A minibinder against a redoxin domain-containing protein from Bacteroidales

The starting design is a helical minibinder of 91 residues that rests its first and fourth helices against its target, a redoxin domain-containing protein from Bacteroidales. All structures and outcomes described here are computed predictions, untested by experiment.

Target sequence: MKTKYLLLSVVFAAFLSSSMPQGSHSLEIGSEAPAIELSSDAVIKNLDMLNGKYVLVNFWSAADARSRINNKRLADLSASLPADKIAFVSICTDTDTTIADEILKADNVPADIIYLSAADTTPQVTEDFQTETGLRSFLIDPFGNLSAVSPSNETINSKIFN

Starting binder sequence: MTEKQRKILKYLKKFLKSLAEDFELTEEQKEKIKEISKSLDKSLETGKPEEVLKEVKEFLKDLQKDLPDPIKNNINFFIKLADEVLEEQKQ

On binder helix 1, K4 and K7 form salt bridges with target E102 and D96, while Y11 lies among target A62, A63, D94 and I99. Farther along, binder K14, S18 and D22 follow the target from A63 to R66. On binder helix 4, P70, I71 and N74 meet the target helix bearing A65, R68 and I69, and binder F77 and L81 cover a largely nonpolar patch around target I99. Each mutant is made from the best design so far, the incumbent, and is judged against it.

The first mutant combines F to Q at position 23 with N to Y at position 74. Binder F23, in a loop, grazes target A65 and R66, and binder N74 lies against target R68 and hydrogen-bonds to it. The mutant is expected to be a much weaker binder, and no reliable bound arrangement emerges. Tyrosine may be too bulky for the site, or the lost phenyl ring may matter, but the effects cannot be separated.

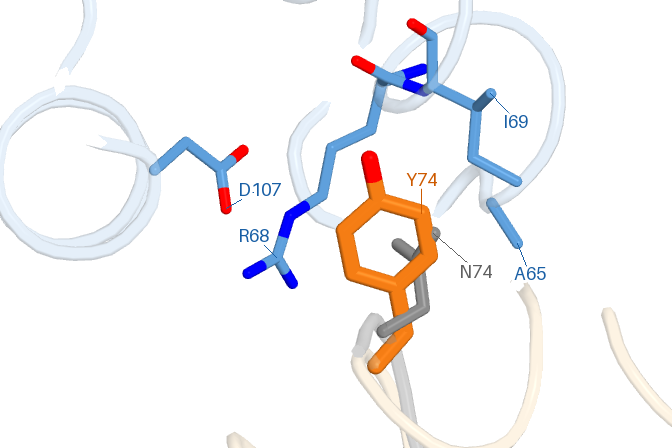
N to Y at position 74, with the old side chain in gray, the new one in orange, and target A65, R68, I69 and D107 in blue. These views use one predicted model apiece and draw its polar contacts as dashes; the text goes by what most predictions agree on, which may be fewer bonds.

The next pairs P to V at position 70 with N to I at position 74, replacing residues that touch target I69 and R68, respectively. The pair is predicted to be harmless, with no gain, and is not kept. Valine still meets target I69, while isoleucine gives up the hydrogen bond and lies against target A65, R68 and I69. The added nonpolar contact may offset lost polar ones, which include the links from binder K4 to target E102 and from binder Y11 to target D94.

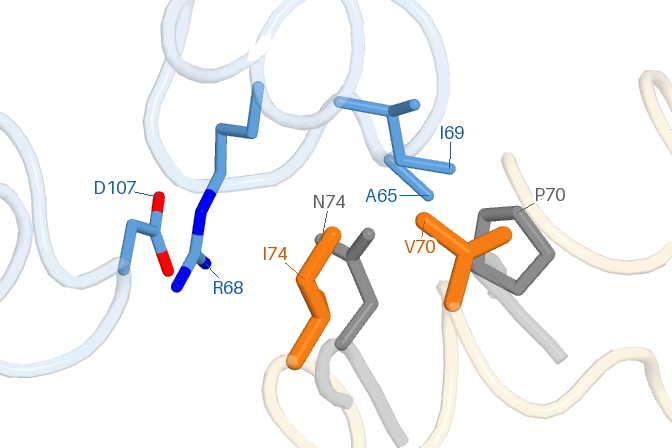
N to I at position 74 and P to V at position 70, with target A65, R68, I69 and D107.

K to R at position 4 alters the residue that forms a salt bridge with target E102. This mutant is predicted to bind more tightly and becomes the incumbent. Arginine makes the same bridge, so the contacts alone do not explain the gain. Its longer reach and broad guanidinium group may engage the carboxylate more favorably.

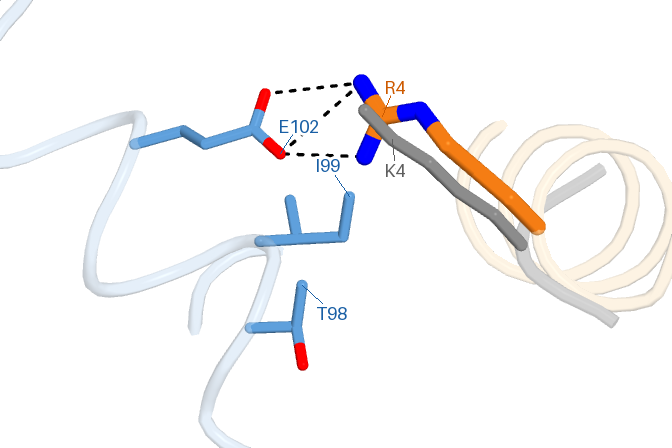
K to R at position 4, with target T98, I99 and E102.

R to K at position 4, opposite target E102, is then combined with D to T at position 22. Binder D22 touches target R66 and hydrogen-bonds to it through the backbone, but sits near the like charge of target D64. The mutant is predicted to bind much more weakly. Lysine keeps the salt bridge, and threonine stays against target R66 without the backbone bond. Binder N74 also loses a bond to the backbone of target A65, and binder F77 parts from target I99. The return to lysine probably explains some of the decline, and threonine may add to it.

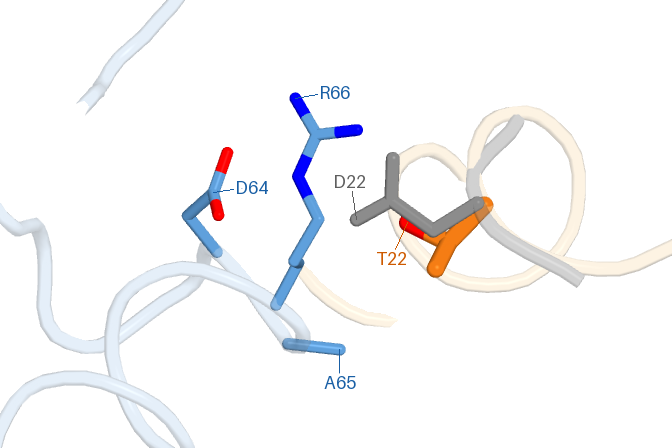
D to T at position 22, with target D64, A65 and R66.

D to W at position 22 replaces the same aspartate beside target R66, this time alone. The mutation is predicted to be harmful. Tryptophan touches target R66 but, like threonine, lacks the backbone hydrogen bond. Removing the charge near target D64 is apparently not enough when that bond goes with it.

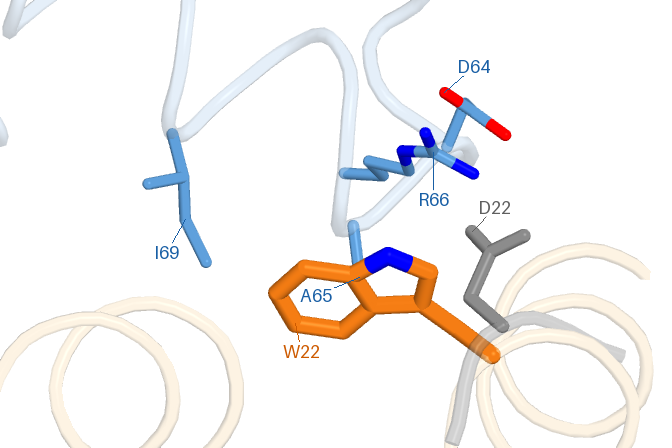
D to W at position 22, with target D64, A65, R66 and I69.

Another mutant carries Y to Q at position 11 and K to S at position 14. Besides touching target A62, A63 and I99, binder Y11 hydrogen-bonds to target D94 and the backbone of target D96. Binder K14 rests on target A63. The result is expected to be a weaker binder. Glutamine retains only the contact with target I99, and serine scarcely reaches target A63. Loss of the tyrosine's network is a likely cause, though the shorter side chain at position 14 may contribute.

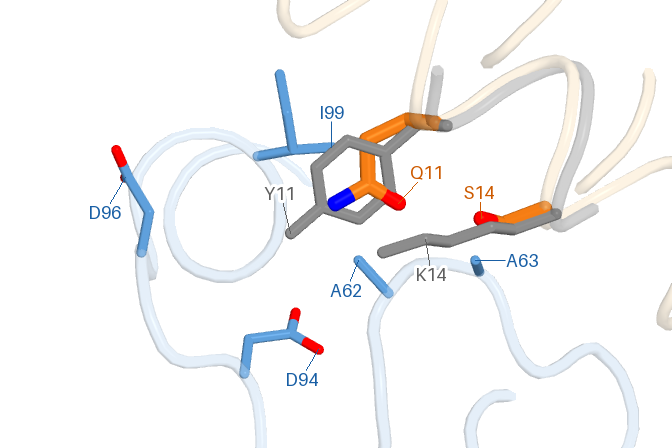
Y to Q at position 11 and K to S at position 14, with target A62, A63, D94, D96 and I99.

Y to R at position 11 puts a positive charge where tyrosine bonds to target D94 and D96. The mutant is predicted to bind far more weakly and cannot be placed on the target with any certainty. Although the neighborhood is acidic, it seems to need a rigid ring carrying a well-placed hydroxyl, which neither arginine nor glutamine supplies.

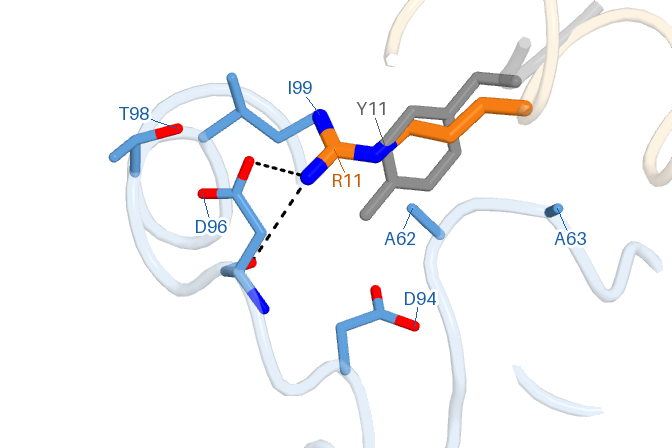
Y to R at position 11, with target A62, A63, D94, D96, T98 and I99.

K to L at position 7 comes together with D to G at position 22. In the incumbent, binder K7 forms a salt bridge with target D96 and touches target I99, while binder D22 still bonds to target R66. The pair is predicted to be helpful, and both mutations are carried forward. Leucine keeps the contact with target I99 without the bridge, and glycine preserves the backbone bond to target R66, although binder N74 loses its bond to target A65. Leucine may suit the nonpolar patch, and glycine may relieve repulsion from target D64 while sparing the bond that threonine and tryptophan lose. Neither mutation is tested alone.

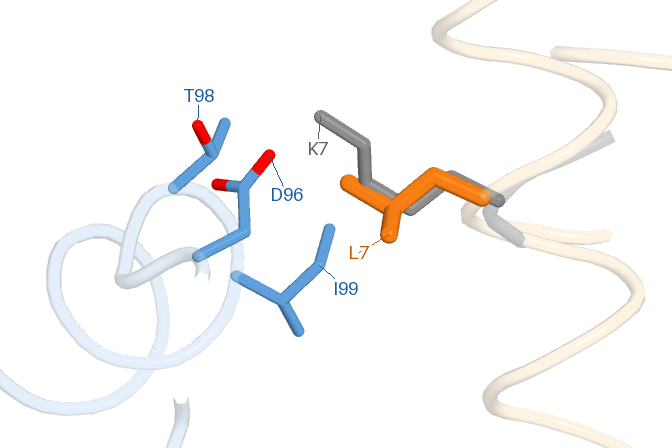
K to L at position 7, with target D96, T98 and I99.

The next mutant joins R to G at position 4 with L to F at position 81. Binder R4 pairs with target E102, and binder L81 leans on target I99. The combination is predicted to be very harmful, leaving no dependable model of the complex. Glycine cannot form the salt bridge and tends to loosen helices, while phenylalanine may crowd its site. Either could be responsible.

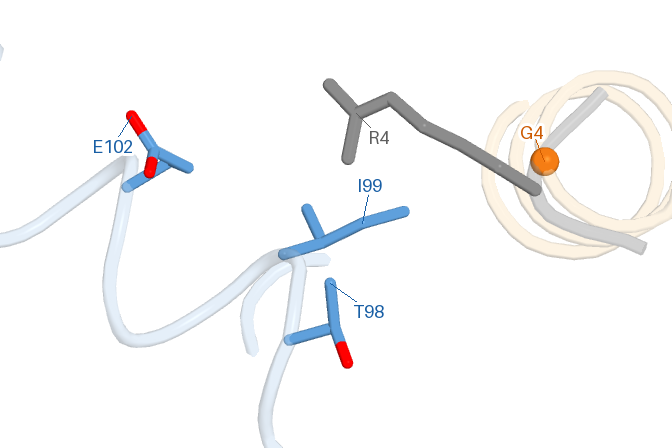
R to G at position 4, with target T98, I99 and E102.

R to N at position 4 changes only the partner of target E102. This mutant is expected to be a much weaker binder. The short, neutral asparagine merely brushes target T98, and binder L81 loses touch with target I99. Together with the lysine comparison, this suggests that the position needs a long, positively charged side chain.

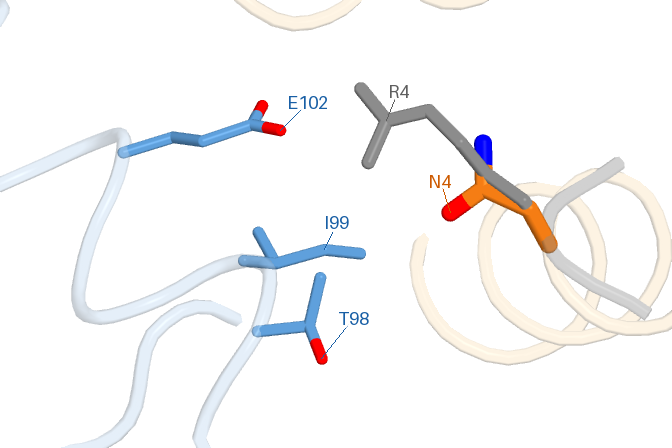
R to N at position 4, with target T98, I99 and E102.

F to L at position 77 replaces a ring that spans target R68, I99, E102, I103 and A106. The mutant is predicted to bind much more weakly. Leucine reaches only target I103 and A106, and binder L81 again parts from target I99, though binder L7 gains contact with target D96. Nonpolar character alone seems insufficient here, probably because covering the patch takes the breadth of a ring.

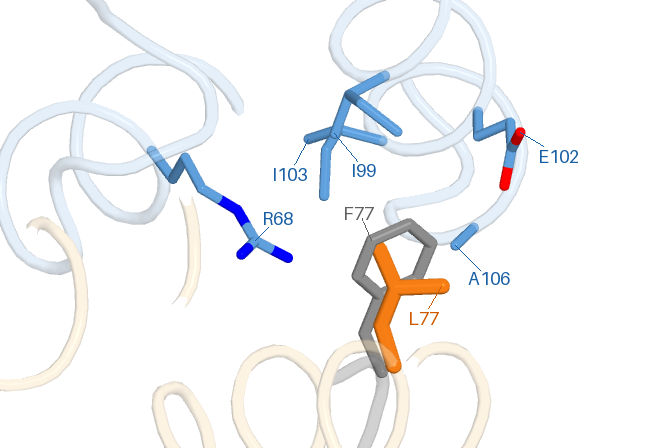
F to L at position 77, with target R68, I99, E102, I103 and A106.

K to I at position 57 is paired with N to Q at position 74. Binder K57, on helix 3, has no lasting contact with the target, whereas binder N74 hydrogen-bonds to target R68. The pair is predicted to be harmful. Isoleucine also stays clear of the target. Glutamine touches target A65 and R68 but bonds to the backbone of the alanine in place of the arginine, and binder F77 loses contact with target R68. The extra methylene may misplace the amide, although an effect of position 57 on the binder's fold cannot be excluded.

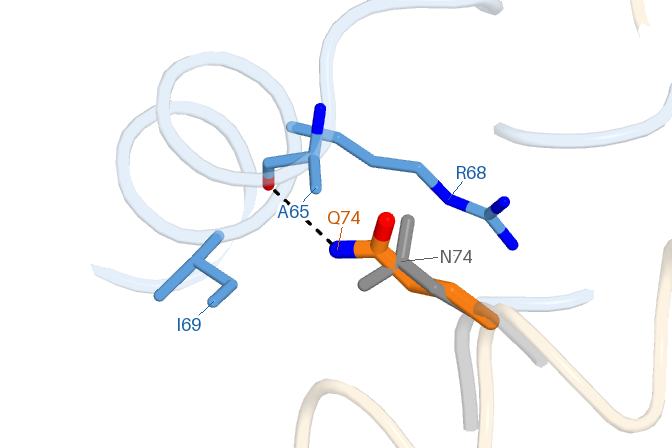
N to Q at position 74, with target A65, R68 and I69.

F to L at position 15 exchanges a ring that, in the incumbent, lies against target A65. The mutation is predicted to be very harmful. Leucine only skims target A63, and binder S18 loses its hydrogen bond to the backbone of target A65. New contacts elsewhere, such as binder F78 with target A62, do not compensate. The ring may act as a spacer that seats helix 1 against this stretch of backbone.

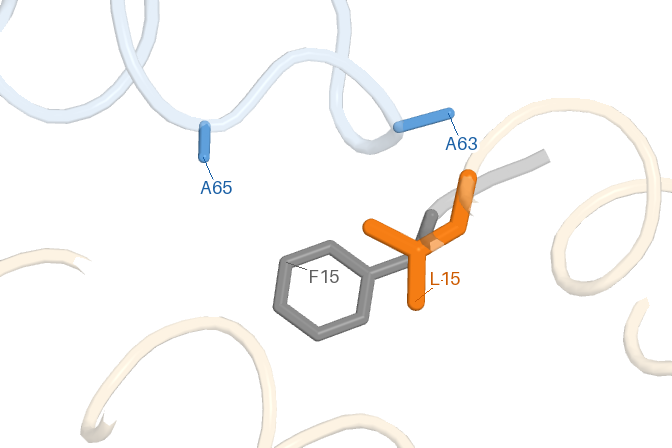
F to L at position 15, with target A63 and A65.

Another mutant combines K to E at position 10 with F to Y at position 15. Binder K10 makes no persistent contact with the target, and binder F15 touches target A65. The result is expected to be a stronger binder and becomes the incumbent. Tyrosine keeps the contact with target A65, while glutamate remains out of the interface. Binder N74 regains its bond to the backbone of target A65 and adds one from its own backbone to target R68. Retaining a ring fits the spacer idea, and glutamate might stabilize the lysine-rich helix, but the gain cannot be assigned to either mutation.

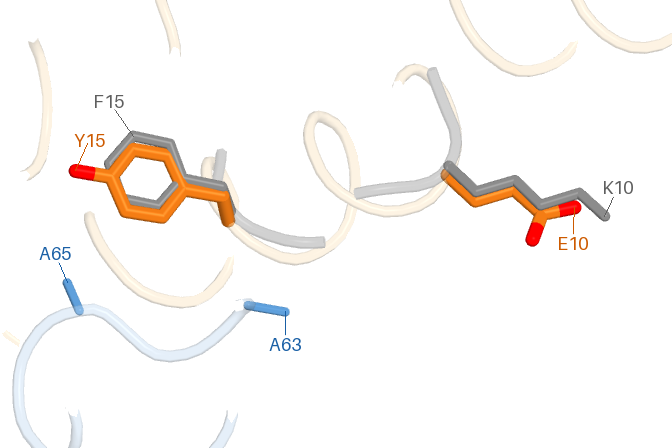
F to Y at position 15 and K to E at position 10, with target A63 and A65.

F to W at position 78 enlarges a residue in marginal contact with target A62 and R68. The mutant is predicted to bind about as tightly as the incumbent, which stays in place. Tryptophan reaches target I99 while binder L81 loses it, so one nonpolar contact may simply substitute for another.

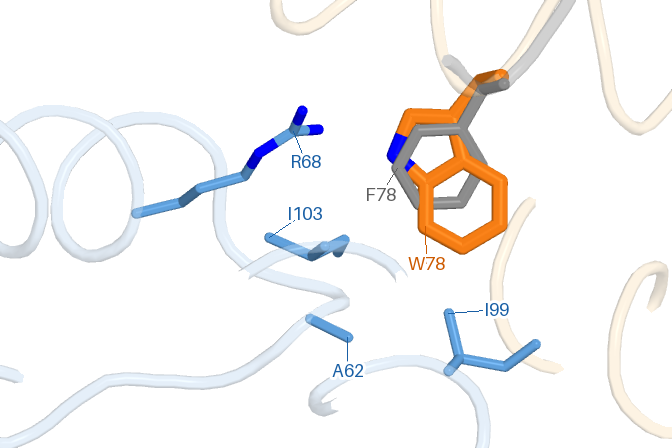
F to W at position 78, with target A62, R68, I99 and I103.

I to V at position 71 is combined with K to R at position 80. Binder I71 rests against target I69, and binder K80 has no regular partner on the target. The pair is predicted to be harmless but brings no advantage and is not kept. Valine maintains the contact with target I69, and arginine only grazes target A106, which is consistent with a largely unchanged interface.

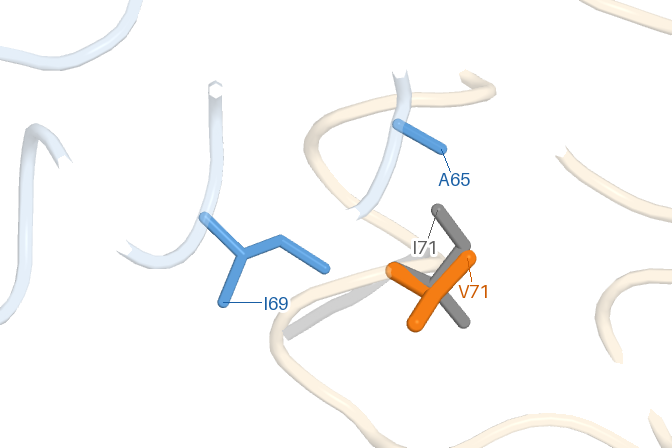
I to V at position 71, with target A65 and I69.

The best design overall carries K to R at position 4, K to L at position 7, K to E at position 10, F to Y at position 15 and D to G at position 22. It is predicted to bind far more tightly than the starting design, and its interface is modelled with confidence.

Final binder sequence: MTERQRLILEYLKKYLKSLAEGFELTEEQKEKIKEISKSLDKSLETGKPEEVLKEVKEFLKDLQKDLPDPIKNNINFFIKLADEVLEEQKQ

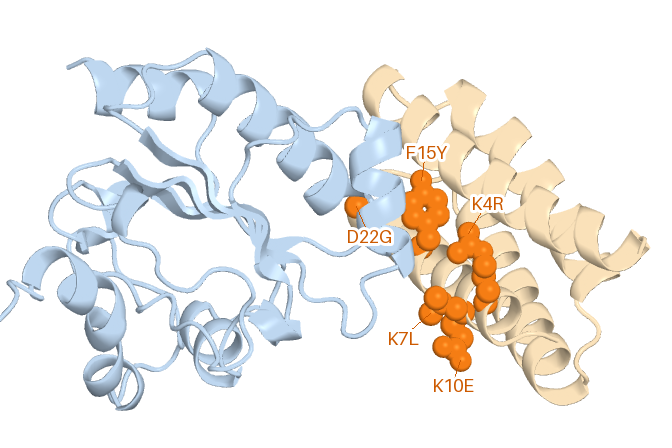
The whole final complex, with the target in pale blue, the binder in pale orange and the side chains that differ from the start as orange spheres.

Against this target, the predictions favor aromatic side chains supported by precisely placed polar groups. The binder's main positions are 4, with arginine reaching target E102; 11, with tyrosine bonding to target D94 and the backbone of target D96; 15, with a ring over target A65; and 77, with phenylalanine across the patch around target I99 and I103. Leucine at position 7 and glycine at 22 are favored as a pair, as are glutamate at 10 and tyrosine at 15. Asparagine suits position 74 beside target R68, although isoleucine is tolerated together with valine at 70, and positions 71, 78 and 80 accept the conservative changes tried. The predictions disfavor short, neutral residues at position 4, loss of the ring at 11, 15 or 77, and replacements at 22 that give up the backbone bond to target R66. Less certainly, they also disfavor longer side chains at position 74.